# An antibody Fv against a bacterial RelE/ParE family toxin

Target sequence: MSFEVDTIPNFEREAKRLKKKYSSLKNELTLLIEELENNPLQGTPLKNSFYKIRLSIKSKGKGKRGGARVITLVKVVAQKVYLVSIYDKSEQSDIDEAELGRIILELT

Starting Fv sequence: VH: QVQLVQSGAEVKKPGASVKVSCKASGYTFTRYQINWVRQAPGQGLEWMGEILILSGTPYYDEKFQGRVTMTRDTSISTAYMELSRLRSDDTAVYYCARSGRFSFSGMEYWGQGTTVTVSS VL: DIQMTQSPSFLSASVGDRVTITCRASQSIYSFLAWYQQKPEKAPKRLIYKASSLESGVPSRFSGSGSGTEFTLTISSLQPEDFATYYCQQDLGISETFGQGTKLEIK

A model of the two together, with the target as the first chain:
Amino acid sequence: MSFEVDTIPNFEREAKRLKKKYSSLKNELTLLIEELENNPLQGTPLKNSFYKIRLSIKSKGKGKRGGARVITLVKVVAQKVYLVSIYDKSEQSDIDEAELGRIILELT
Amino acid sequence: QVQLVQSGAEVKKPGASVKVSCKASGYTFTRYQINWVRQAPGQGLEWMGEILILSGTPYYDEKFQGRVTMTRDTSISTAYMELSRLRSDDTAVYYCARSGRFSFSGMEYWGQGTTVTVSS
Amino acid sequence: DIQMTQSPSFLSASVGDRVTITCRASQSIYSFLAWYQQKPEKAPKRLIYKASSLESGVPSRFSGSGSGTEFTLTISSLQPEDFATYYCQQDLGISETFGQGTKLEIK
């Protein structure tokens, strides 16, 4: 049974910025979204049904490690996965609870 | 049934502005994006920009940056494109077109087009 | 910006012919390419998405192929209703650019 993948305004803004920086990113995100429909619980679990997923960025080059991180919120009963944040590991090392709290206020 | 219905034809003088509307029906408006594409007489298709309906965030092609404004009103499922400081070479048919939030290759549904004529 | 170059710009063919239209991208766009058909005074109609996926309701004589930088639209046996202008379009980049178009006319 597949999950519906959805997003919030914060993710849309962050993804658009990174797509401008990394030409391959749309391809990597498209593949991740397809995988999440069938495997919604992937990545490192965080508190409150959030997950952190490592996403490689082919156009980022070999000398720039870490790729990106995608934060999801999984609603198992509703069969929905929300893409809530994406960040470039070389610009930001992690995401904290306060930042996640602000971000998910966009969820309606 | 998905429909995009645009406002009627406009005749403008150089220097004026035009605002074209695109009313969506038959789908959840906030789950998609609206693109604006124009076509001058006898010419090809020219992408002007898009607006992400959920956030209201627009992205413009470089050649229109500073002259175009794309907005939406989710309460009436309507997108808008305003082009300012019109020139005669802005004479074209202007289309709105729906694409998916994750944008998997193009625009499935198109409005009927709005002819804008810029002449003195 | 990603530039899209179509060839030929103009094509004359007969009913029943097989025709091929090509589109080249200035950099890899993976499979983020769509093909459109446009008849005079009508909005474009999407035929193909993701380079090779046929839109629902489009006749099977239309097919798309390619990935990376080179893409092809093929019409296996032209019908009278297929005489139109055809456009490719990339949507990998922030600016979603079209090829200049290929006008397909009856010989």

The target was a RelE/ParE family toxin from a type II toxin-antitoxin system. The site combined a strand carrying E4, V5, D6 and T7 with helical surfaces bearing charged residues, including E12, K16, K20, K26 and E34, and the nonpolar P9 and I33.

Antibody residues carry H: for the heavy chain or L: for the light, and target residues have no prefix. Numbering is sequential along each chain. All structures and outcomes were computational predictions, and none was measured. Each mutant was made from, and compared with, the best design so far, called the template.

## H:S55Y

Predicted affinity decreased with H:S55Y. The small CDR-H2 serine had rested against P9, whereas the tyrosine could not be placed reliably. Its ring may have been too bulky there.

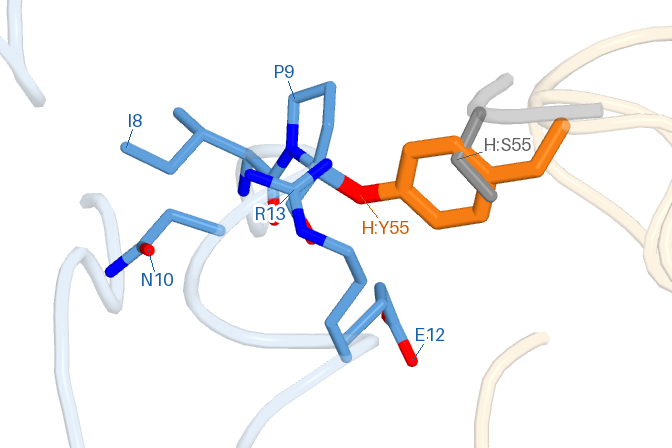
H:S55Y near P9, E12 and R13, with the old side chain gray, the new one orange and target residues blue. Dashes in these pictures mark polar contacts in a single prediction; a bond that most other predictions lack is treated as absent in the text.

## H:F102L and L:L92D

Pairing H:F102L with L:L92D weakened the modelled interaction. The CDR-H3 phenylalanine had covered V5, D6, T7, I33 and L83, while the CDR-L3 leucine lay against K26. The mutant's geometry was uncertain, leaving the cause unresolved.

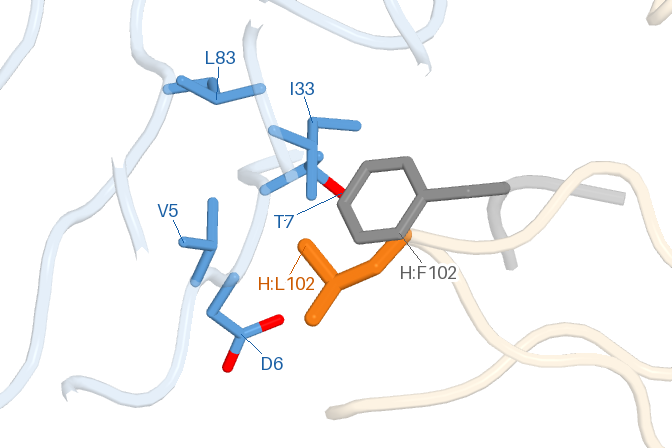
H:F102L beside V5, D6, T7, I33 and L83.

## H:R31Y, H:E50D, H:S55I and H:F104Y

The mutant carrying H:R31Y, H:E50D, H:S55I and H:F104Y was expected to be a weaker binder. H:R31 had formed salt bridges with E4 and D6, and H:E50 with K16, while H:S55 touched P9 and H:F104 touched T30. No dependable arrangement emerged. Removing one charge and shortening the reach of another may have contributed.

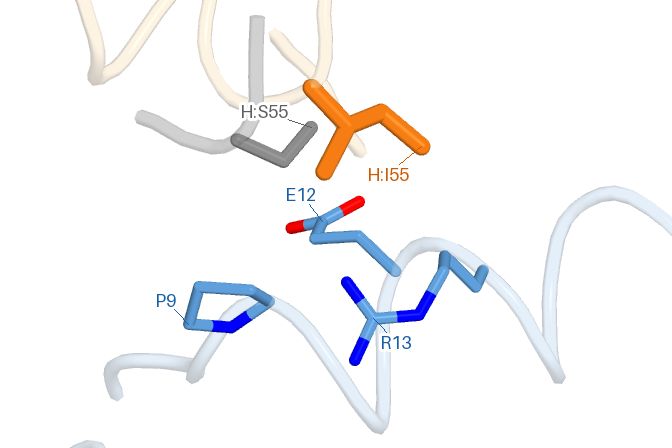
H:S55I beside P9, E12 and R13.

## H:L54G and H:S103G

H:L54G and H:S103G together lowered predicted affinity. The CDR-H2 leucine had lain across T7, I8 and P9, and the CDR-H3 serine grazed K26. Neither glycine was positioned with confidence, but lost packing and looser loops were plausible costs.

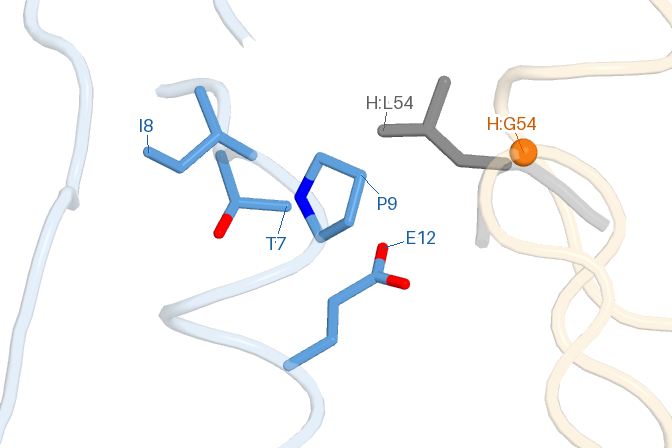
H:L54G laid onto the template's pose, near T7, I8, P9 and E12.

## H:Y59L and H:F102E

With H:Y59L and H:F102E, the modelled interaction got weaker. The CDR-H2 tyrosine had leaned on K16, and the phenylalanine had occupied a largely nonpolar patch. Although the new contacts were unclear, a carboxylate would probably be ill suited beside V5, I33 and the acidic D6.

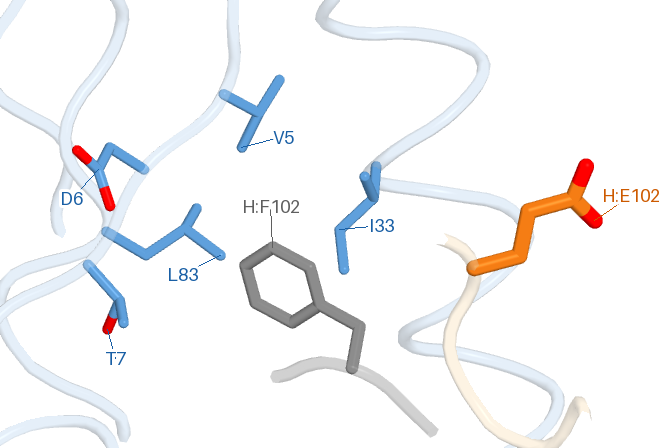
H:F102E laid onto the template's pose, near V5, D6, T7, I33 and L83.

## H:L54V and L:I94E

Predicted affinity fell with H:L54V and L:I94E, so the starting Fv remained the template. The mutations shortened the side chain facing T7, I8 and P9 and replaced an isoleucine lying against K16 and K20. Glutamate could in principle pair with those lysines, but no reliable structure supported this.

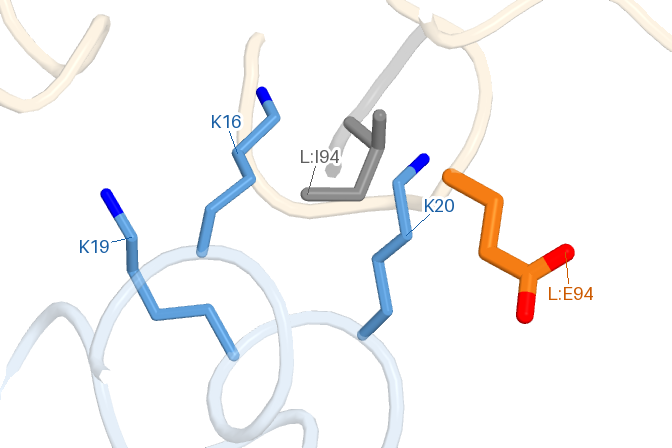
L:I94E beside K16, K19 and K20.

## L:L92N

L:L92N increased predicted affinity, and this mutant became the template. Leucine had packed against K26, which asparagine only brushed. New contacts appeared elsewhere: H:R101 hydrogen-bonded to T7, the L:G93 backbone hydrogen-bonded to K16, and L:I94 reached K19. The benefit therefore seemed indirect, perhaps arising from better seating of the loops.

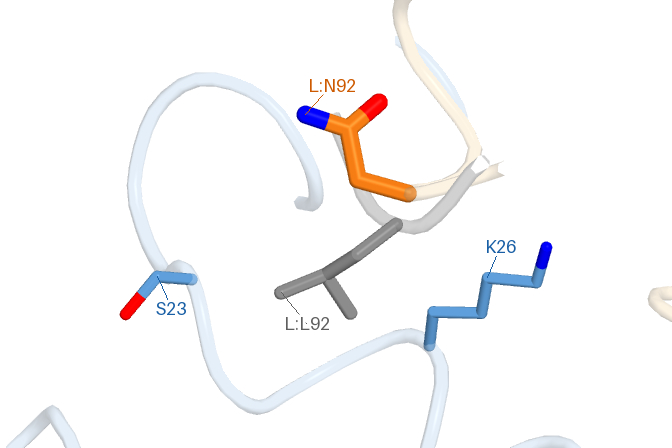
L:L92N beside S23 and K26.

## H:F102L

On its own, H:F102L left predicted affinity about the same and was not retained. Leucine kept the contacts with T7 and I33, gave up D6 and L83, and picked up V5. An aromatic ring was apparently dispensable on this patch.

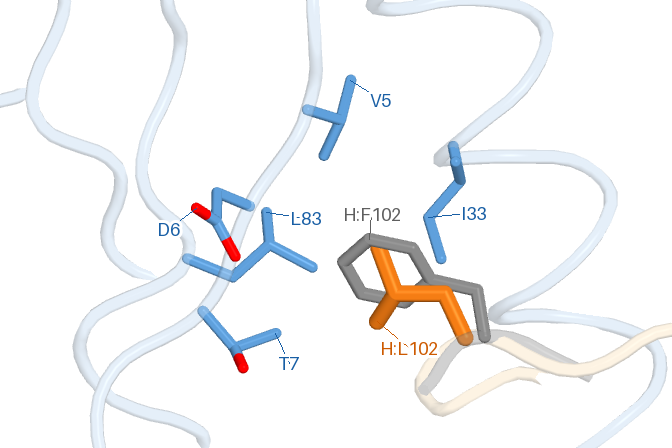
H:F102L among V5, D6, T7, I33 and L83.

## H:F104L and L:I94V

The modelled interaction grew stronger with H:F104L and L:I94V, and both were carried forward. H:F104 had no persistent contact in the template, and its replacement just reached K26. The smaller L:V94 preserved packing against K19 and K20 and added a backbone hydrogen bond to K16. Either mutation could have supplied the gain.

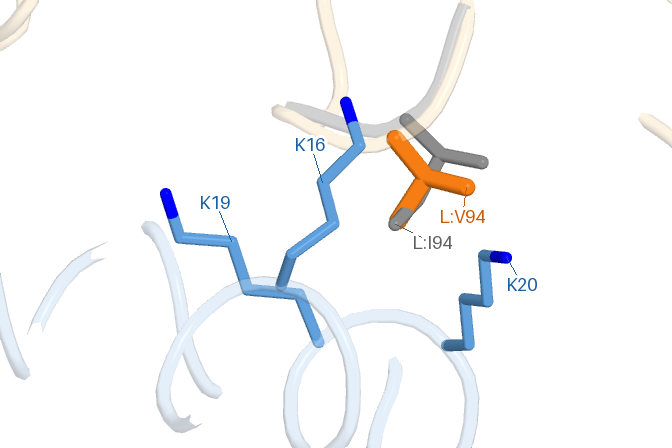
L:I94V beside K16, K19 and K20.

## H:S55G and H:R101K

Combining H:S55G with H:R101K raised predicted affinity and gave a new template. The CDR-H3 lysine retained arginine's salt bridge with D6 and also hydrogen-bonded to T7, suggesting that its compact charged tip suited the strand. Glycine eased away from P9, H:L54 lost I8, and H:L104 settled against T30. The two mutations' contributions could not be separated.

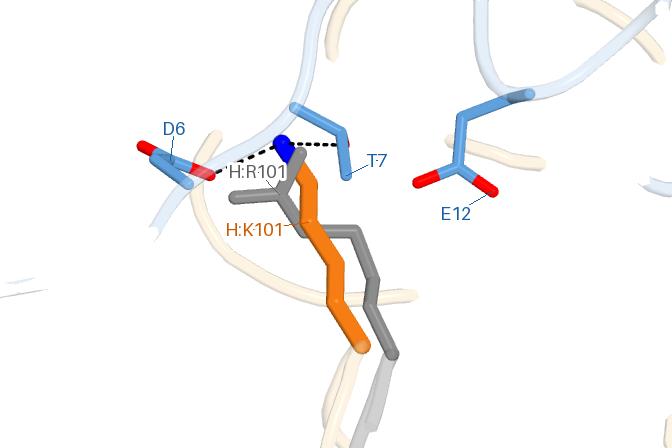
H:R101K beside D6, T7 and E12.

## H:E50K and L:Y30F

The H:E50K and L:Y30F mutant was expected to be a much weaker binder. H:E50 had paired with K16, and the CDR-L1 tyrosine had rested on S24 and N27. Neither replacement had a trustworthy position. Charge reversal opposite K16 was the likelier cause, though losing the tyrosine hydroxyl may also have mattered.

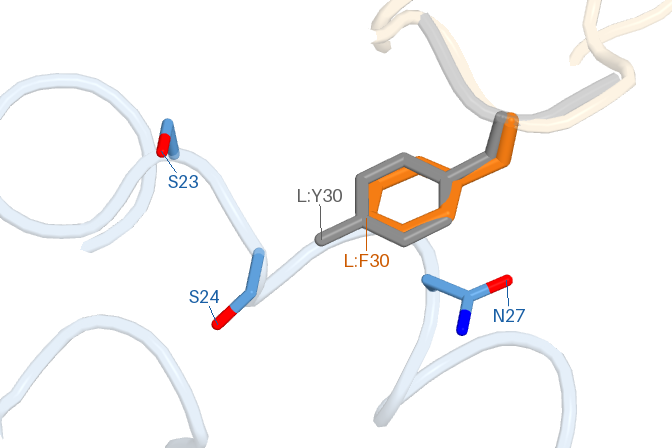
L:Y30F laid onto the template's pose, near S23, S24 and N27.

## H:Q33N, H:T57D, H:G100D and H:F102L

Predicted affinity increased with H:Q33N, H:T57D, H:G100D and H:F102L, and all four entered the template. Where threonine had only skimmed R13, H:D57 packed against it and formed a salt bridge. H:N33 came lightly against E12, while H:D100, like the glycine before it, made no lasting contact. H:K101 gained a salt bridge with E12.

The new charge pairs may have outweighed the losses: H:L102 kept I33 but released V5, D6 and T7, and L:V94 lost its backbone bond to K16.

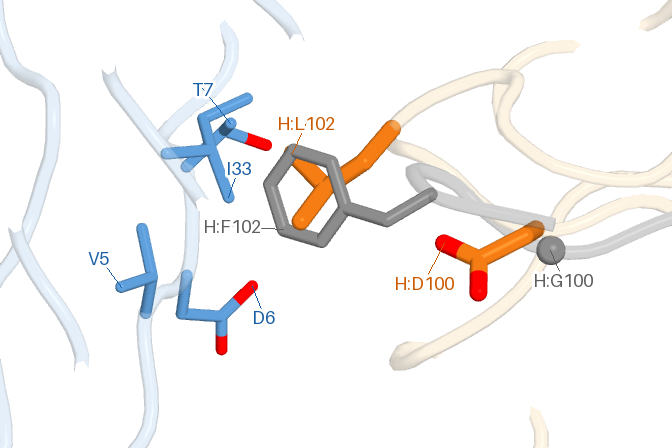
H:F102L and H:G100D, shown with V5, D6, T7 and I33.

## H:L54M, H:K101V, H:L102R and L:F32S

Together, H:L54M, H:K101V, H:L102R and L:F32S weakened the modelled interaction. Methionine still met P9. Valine touched T7 but forfeited lysine's hydrogen bonds there and its salt bridges with D6 and E12. In CDR-L1, serine kept K26 but lost N27 and T30, and elsewhere the L:G93 bond to K16 disappeared.

H:R102 traded I33 for packing against V5 and salt bridges with E4 and D6. These contacts, and new hydrogen bonds elsewhere to S23 and K26, apparently did not compensate.

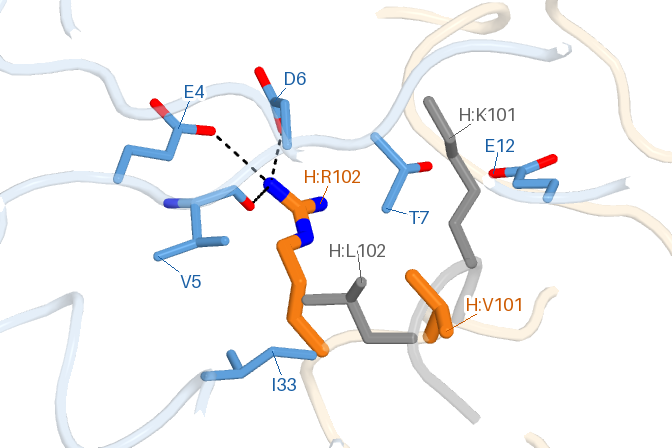
H:L102R and H:K101V near E4, D6, T7, E12 and I33.

## H:S105N and L:F32L

Predicted affinity dropped sharply with H:S105N and L:F32L. The CDR-H3 asparagine grazed K26, where serine had made no steady contact. Leucine held K26 and N27 but missed T30, and L:Y30 lost N27. Poorer CDR-L1 packing may have contributed, but CDR-H3 gained packing against T7, E12 and K26, so the contacts did not fully explain so large a fall.

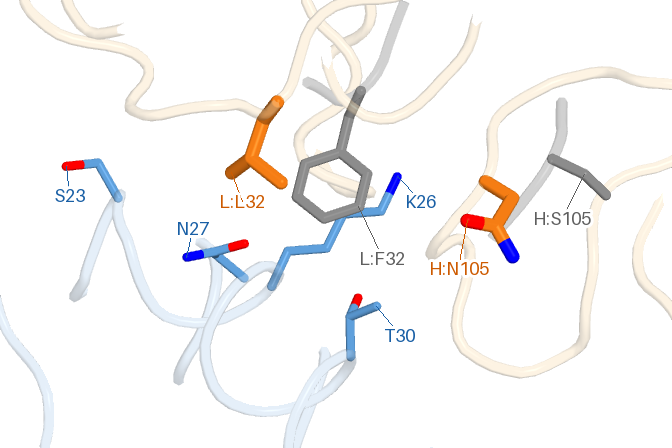
L:F32L and H:S105N near S23, K26, N27 and T30.

## H:K101D and L:F32Q

H:K101D with L:F32Q made the modelled interaction far weaker. Aspartate lost lysine's bonds to D6, T7 and E12 and put a negative charge near E12. Glutamine retained only K26 of the ring's contacts. H:L52 lost E12, although H:L54 gained I8 and E12 and the H:L104 backbone bonded to K26. Charge repulsion and reduced helix packing probably both played a part.

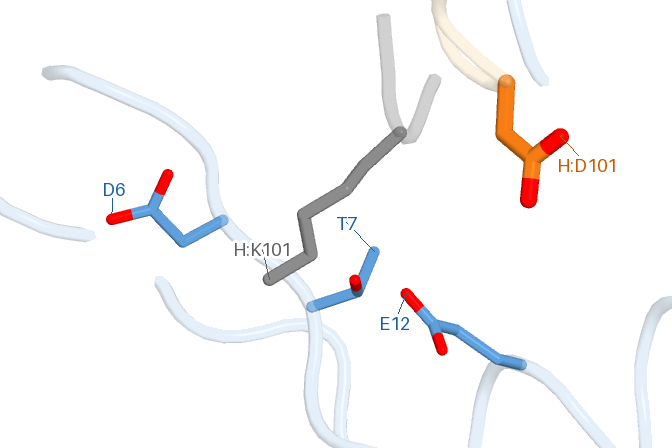
H:K101D beside D6, T7 and E12.

## The resulting Fv

The best design carried H:Q33N, H:S55G, H:T57D, H:G100D, H:R101K, H:F102L, H:F104L, L:L92N and L:I94V. Its interface was modelled with confidence, and it was expected to be a much stronger binder than the starting Fv.

Final sequence: VH: QVQLVQSGAEVKKPGASVKVSCKASGYTFTRYNINWVRQAPGQGLEWMGEILILGGDPYYDEKFQGRVTMTRDTSISTAYMELSRLRSDDTAVYYCARSDKLSLSGMEYWGQGTTVTVSS VL: DIQMTQSPSFLSASVGDRVTITCRASQSIYSFLAWYQQKPEKAPKRLIYKASSLESGVPSRFSGSGSGTEFTLTISSLQPEDFATYYCQQDNGVSETFGQGTKLEIK

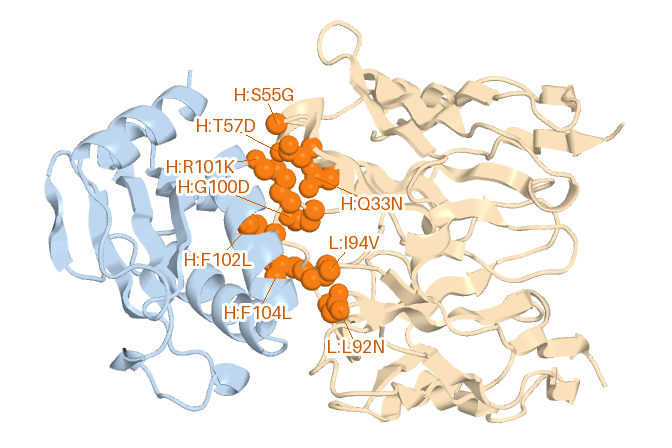
The whole final complex, with the target pale blue, the binder pale orange and side chains that differ from the start as orange spheres.

## What the target wanted from a binder

The predictions favored complementary charges across the site. Lysine at H:101 engaged D6, T7 and E12, while H:R31 met E4 and L:K50 met E34. The acidic H:E50, H:D57 and L:D91 paired with K16, R13 and K26, respectively.

Around these pairs, the favored design placed the aromatic L:Y30 and L:F32 along the helix from S24 to T30, and H:Y59 against K16. Aliphatic side chains supplied further packing: H:L52 on E12, H:L54 on P9, and L:V94 on K19 and K20. Either leucine or phenylalanine served at H:102 beside I33. Asparagine was preferred to leucine at L:92, the only gain traced to a single mutation.

The predictions disfavored bulk at H:55. On the less direct evidence of combined mutations, they also argued against shortening H:L54, placing an acid at H:102, reversing the charge at H:50, removing the positive charge at H:101 and giving up the ring at L:32.